Our target was a DUF167 domain-containing protein from Thermoflavifilum. Its site spanned several strands, the adjoining loops and one side of a helix.

The target sequence: MQTTLTIHVHAPARQARYRWLDTSTLKMHVCAPREKGKANEQLIADLASHLHLNKQDIQMVSGHTSTLKRVILPLSLEEIHQRMP

The starting antibody Fv: VH: QVQLQQSGAELARPGASVKLSCKATGYSFIYYDIQWVKQRPGQGMEWIGAISPLIDKIRYTQKFKGKATLTADKSSSTAFMQLRSLASEDSAVYYCARGPPGDSALAMAYWGQGTTLTVSS VL: QAVVTQESALTTSPGETVTLTCRSSTGAVGDDHLANWVQEKPDHLFTGLIGGTSNRAPGVPARFSGSLIGDKAALTITGAQTEDEAIYFCALWYESLSVFGGGTKLTVL

All the structures and binding effects here came from computation, and none was measured. Numbering is sequential along each chain. Antibody residues carry HC or LC, for heavy or light chain, and unprefixed residues are the target's. Each round altered the reference, meaning the best design so far.

Round one tried HC Y32->Q/R59->W/S104->N and LC W93->Q. The old residues made only glancing contacts: HC Y32 with T23, HC R59 with L21 and D22, HC S104 with S24, and LC W93 with H8. The variant was predicted to bind far worse. It could not be placed reliably on the target, so no contacts explained why.

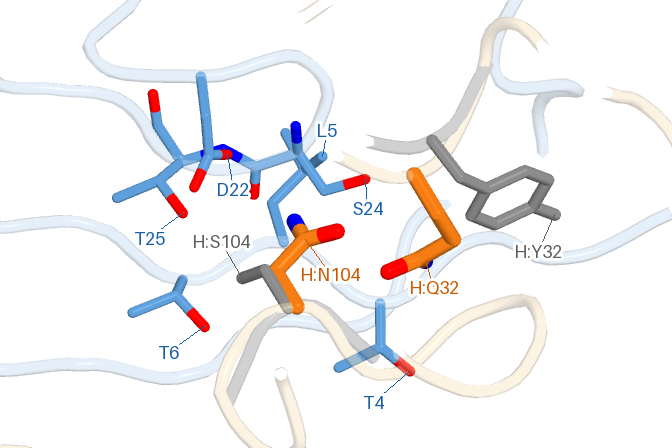
HC S104->N/Y32->Q overlaid on the earlier pose near T4, D22 and S24, with old side chains gray, new ones orange and target residues blue. Dashes in these pictures mark polar contacts in a single prediction; the discussion ignores those that don't recur across predictions.

Round two combined HC P100->S/P101->E/M108->F with LC N55->D. Those HC positions had no lasting contacts, while LC N55 grazed R70. Predicted to bind better, this became the reference. LC D55 formed a salt bridge with R70, HC E101 brushed T3 and L77, and the backbones of HC Y31 and HC D33 gained hydrogen bonds to T23. Pairing an acid with arginine plausibly helped, though no replacement was isolated.

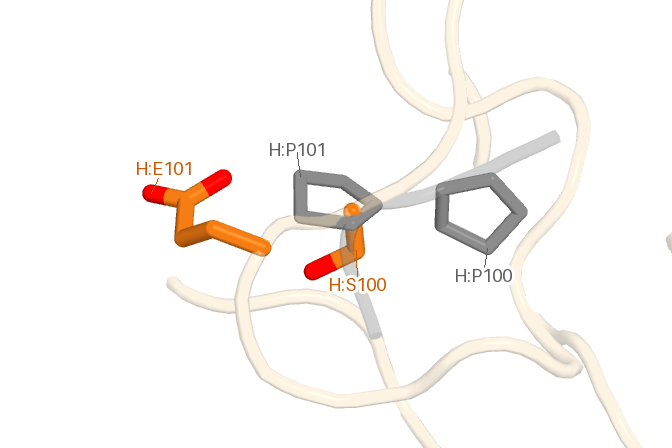
HC P101->E/P100->S, with no target residue near enough to draw.

Round three was HC S104->P. The serine had hydrogen-bonded to T4, T6 and S24, and rested against S24. The proline version was predicted to bind better and was kept. It retained the S24 packing without those bonds, while LC L34 gained contact with R70 and HC R59 lost a salt bridge to D22. Proline restricts the backbone, so it may have steadied this loop, CDR-H3.

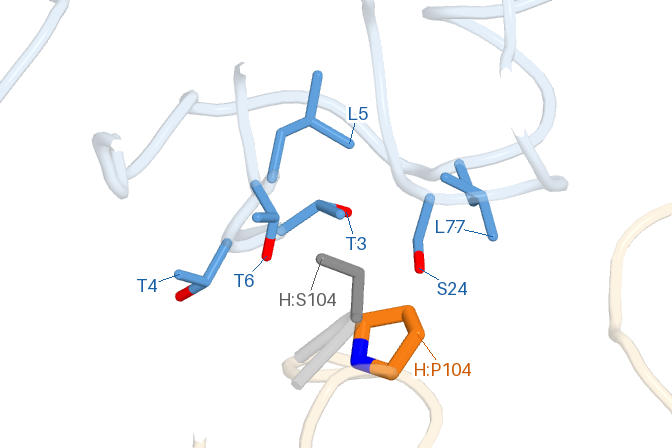
HC S104->P beside T4, T6, S24 and L77.

Round four brought HC Y32->Q and LC D32->Y/G52->W. HC Y32 had leaned on L77, LC D32 on L68, and the LC G52 backbone had hydrogen-bonded to R70. Predicted binding was far worse. LC Y32 still met L68 and LC W52 reached T4, T6 and R70, but HC Q32 left L77 and HC G102 lost its backbone pairing with T4. Either loss could have mattered.

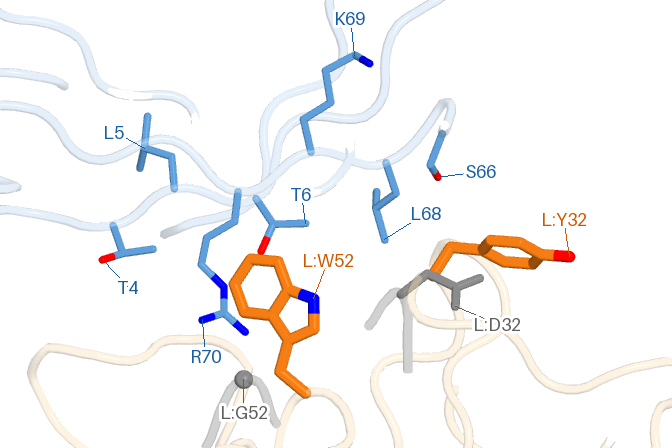
LC G52->W/D32->Y near T4, T6, L68 and R70.

Round five paired HC S52->N, where serine skimmed D22 and T23, with LC G52->D, at the glycine bonded to R70. This pair was predicted to bind far worse. HC N52 hydrogen-bonded to T23 and LC D52 met H8, but the antibody sat differently, suggesting that the earlier fit could not accommodate one or both.

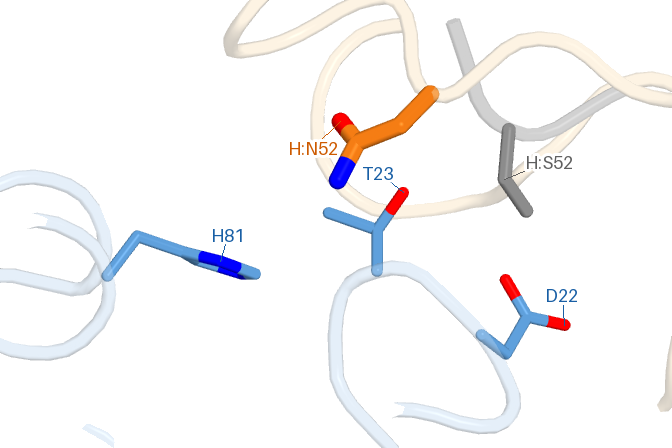
HC S52->N with D22, T23 and H81.

In round six, LC L34->I changed a leucine lying against R70. The prediction was far worse binding. Isoleucine merely grazed T6. It branches closer to the backbone than leucine, so shape probably mattered beyond hydrophobicity.

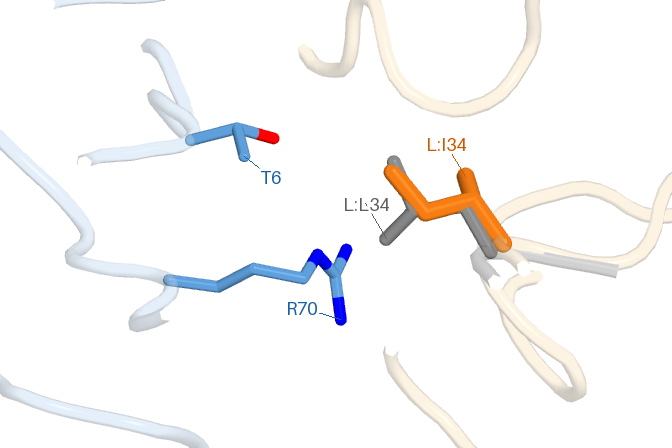
LC L34->I near T6 and R70.

Round seven tested LC G52->N alone, where the backbone bonded to R70. It was predicted to bind worse. Asparagine only brushed R70, and the LC D55 salt bridge disappeared, perhaps because the added side chain disturbed the arginine.

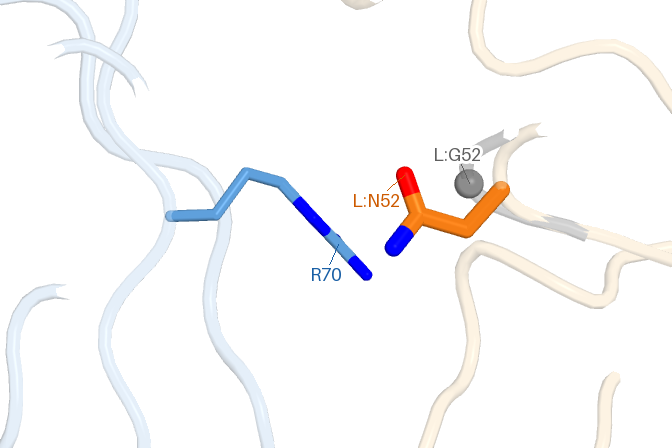
LC G52->N beside R70.

Round eight, HC P104->Y, replaced the proline resting on S24. The tyrosine design was predicted to bind far worse. Its ring reached T3, S24 and L77, but HC Y32 lost L77 and LC G52 lost its bond to R70. The extra bulk may have displaced existing contacts.

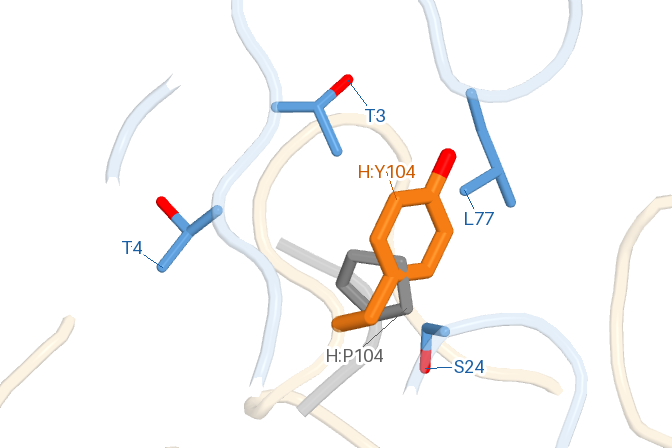
HC P104->Y among T3, S24 and L77.

Round nine made HC L54->V/K57->N. The leucine had touched H81, and the lysine had sat near the similarly charged R19. Binding was predicted to be better, giving a new reference. Valine kept H81, asparagine skimmed L21, and HC S52 settled against D22, although LC G52 lost its hydrogen bond. Relief of repulsion was a likely reason, but valine's share could not be separated.

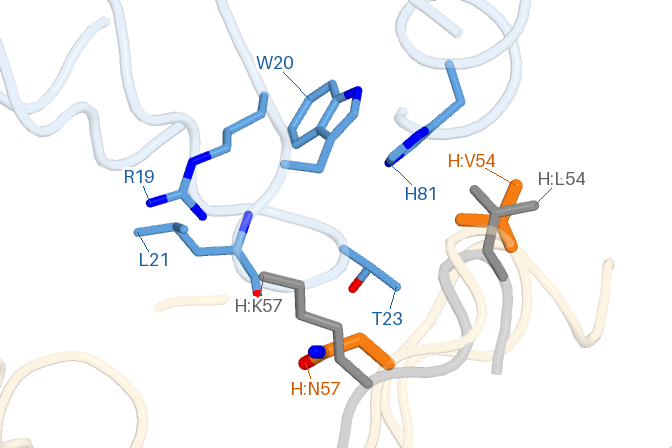
HC L54->V/K57->N near R19, L21 and H81.

Round ten introduced HC N57->D/D103->L and LC D55->T. The asparagine had grazed L21, and both aspartates had formed salt bridges with R70. This combination was predicted to bind worse. HC D57 still grazed L21 and HC L103 found I72, but LC T55 had no stable partner. The new packing apparently did not repay the lost bridges.

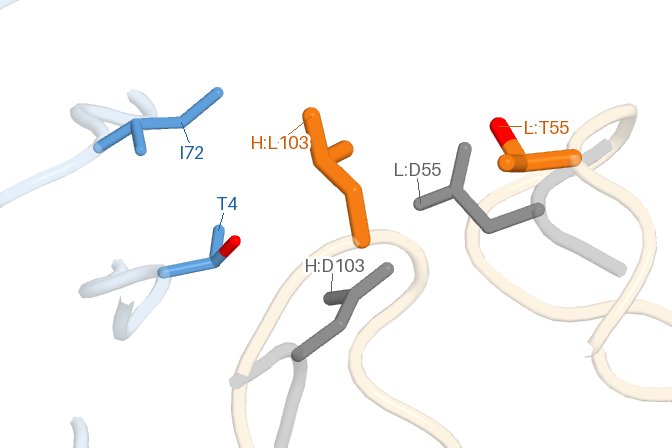
HC D103->L and LC D55->T near T4 and I72, with the old binder overlaid on the new pose.

Round eleven tried HC Y31->Q/Y32->F/I55->Q and LC E95->R. HC Y31 had covered E78 and H81, HC Y32 had met L77, and HC I55 had lain against W20 and D22, while LC E95 just reached H8. Far worse binding was predicted, with no dependable pose. Swapping packing residues for polar glutamines might have contributed, but the cause remained unresolved.

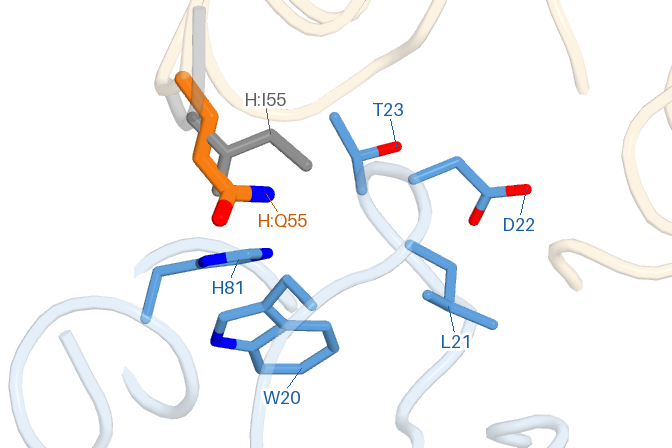
HC I55->Q overlaid on the earlier pose near W20, D22 and H81.

In round twelve came LC G52->Y, at a glycine by then only brushing R70. The variant was predicted to bind worse. Tyrosine hydrogen-bonded to S62 and lay against R70, while LC L34 lost that arginine. Once more, a side chain here seemed to disrupt its neighbours.

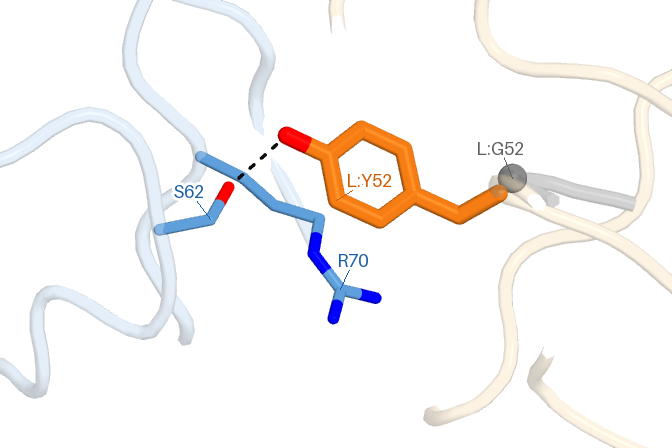
LC G52->Y with S62 and R70.

Round thirteen, HC G102->S, altered a glycine paired backbone to backbone with T4. Predicted binding was about the same, and glycine stayed. Serine preserved the hydrogen bond, presumably because it required no particular side chain.

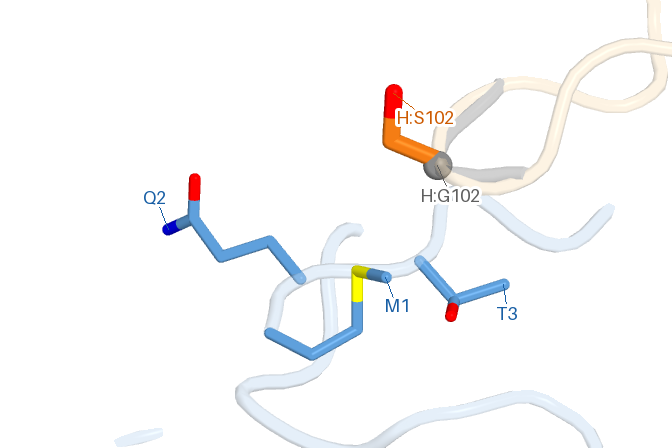
HC G102->S near M1, Q2 and T3.

Round fourteen made HC P104->S, where proline contacted T3 and S24. Serine's return was predicted to make binding far worse. It kept S24 and hydrogen-bonded to the T4 backbone, but LC W93 lost its packing against T6. As in round three, loop shape appeared to outweigh extra hydrogen bonds.

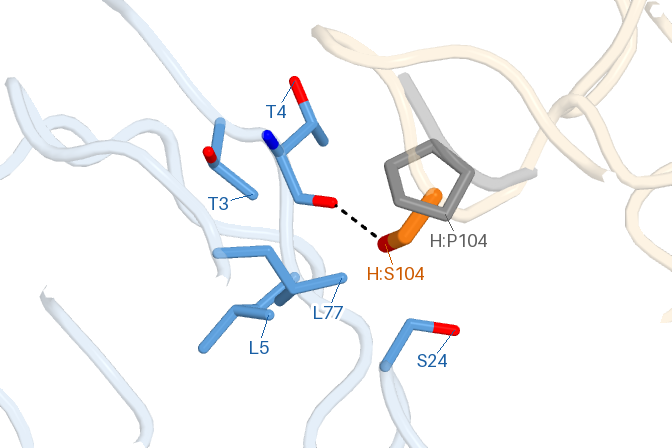
HC P104->S beside T3, T4 and S24.

Round fifteen tested LC H33->I/E95->L/S98->N. Of the old residues, only the glutamate reached the target, lightly, at H8. This design was predicted to bind better and became the reference. LC L95 packed against H8, while the other two still lacked steady contacts. LC S96 gained a hydrogen bond to D22, HC D103 met T4, and LC L34 took over L68 from LC D32. Leucine against the histidine ring was a plausible contributor, though never tested alone.

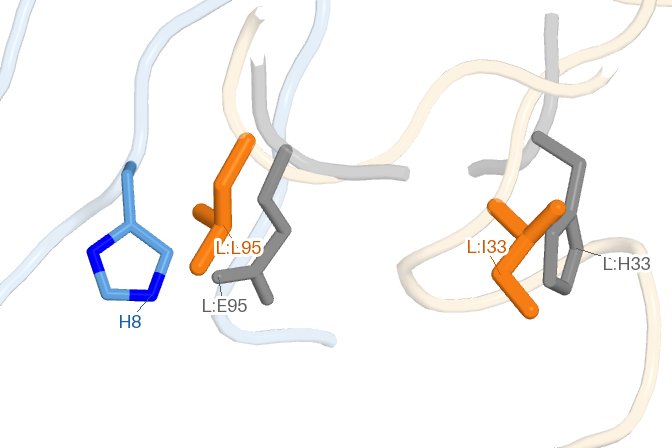
LC E95->L/H33->I with H8.

Round sixteen made HC Y32->S/S52->T/R59->E. The tyrosine had rested on L77 and the serine on D22, while the arginine skimmed L21 and D22. The result was predicted to bind far worse. The antibody shifted pose, with HC T52 grazing R70 and the other two disengaged. Losing the aromatic support at L77 may have been part of it.

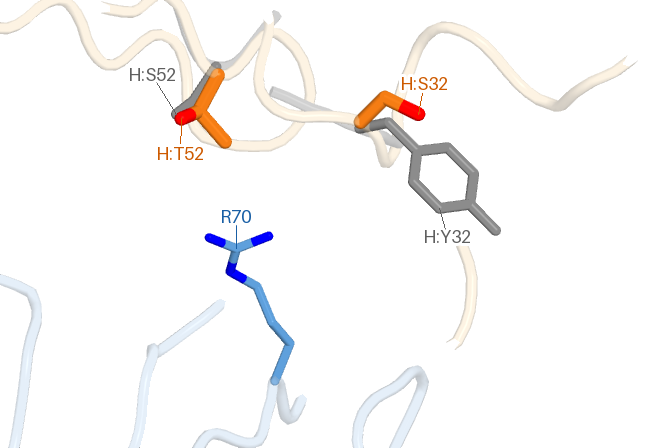
HC S52->T/Y32->S near R70, with the old binder overlaid on the new pose.

The best design therefore came from round fifteen, also carrying the replacements from rounds two, three and nine. It was predicted to bind far better than the start, with a confidently modelled interface.

Its sequence: VH: QVQLQQSGAELARPGASVKLSCKATGYSFIYYDIQWVKQRPGQGMEWIGAISPVIDNIRYTQKFKGKATLTADKSSSTAFMQLRSLASEDSAVYYCARGSEGDPALAFAYWGQGTTLTVSS VL: QAVVTQESALTTSPGETVTLTCRSSTGAVGDDILANWVQEKPDHLFTGLIGGTSDRAPGVPARFSGSLIGDKAALTITGAQTEDEAIYFCALWYLSLNVFGGGTKLTVL

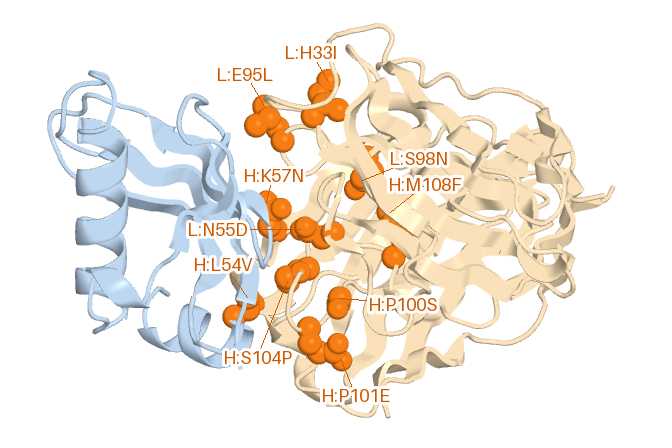
The whole final complex, with the target pale blue, the binder pale orange and side chains differing from the start as orange spheres.

So what did this target want? The predictions favored acids at HC 103 and LC 55, facing R70. Along the helix, they favored tyrosines at HC 31 and HC 32 and an aliphatic residue at HC 54, covering L77, E78 and H81. Around W20, D22 and T23, the final model relied on nonpolar HC I55, small HC S52, and hydrogen bonds from HC D33 and LC S96. Across the strands, it used backbone pairing between HC 102 and T4, plus hydrophobic packing from LC L34, LC W93 and LC L95, with proline preferred at HC 104 beside S24.

The predictions argued against replacing LC G52, putting isoleucine at LC 34, or using serine or tyrosine at HC 104. Less certainly, because those replacements came in groups, they also discouraged removing HC Y32, giving up the acids at R70, or leaving a positive charge beside R19.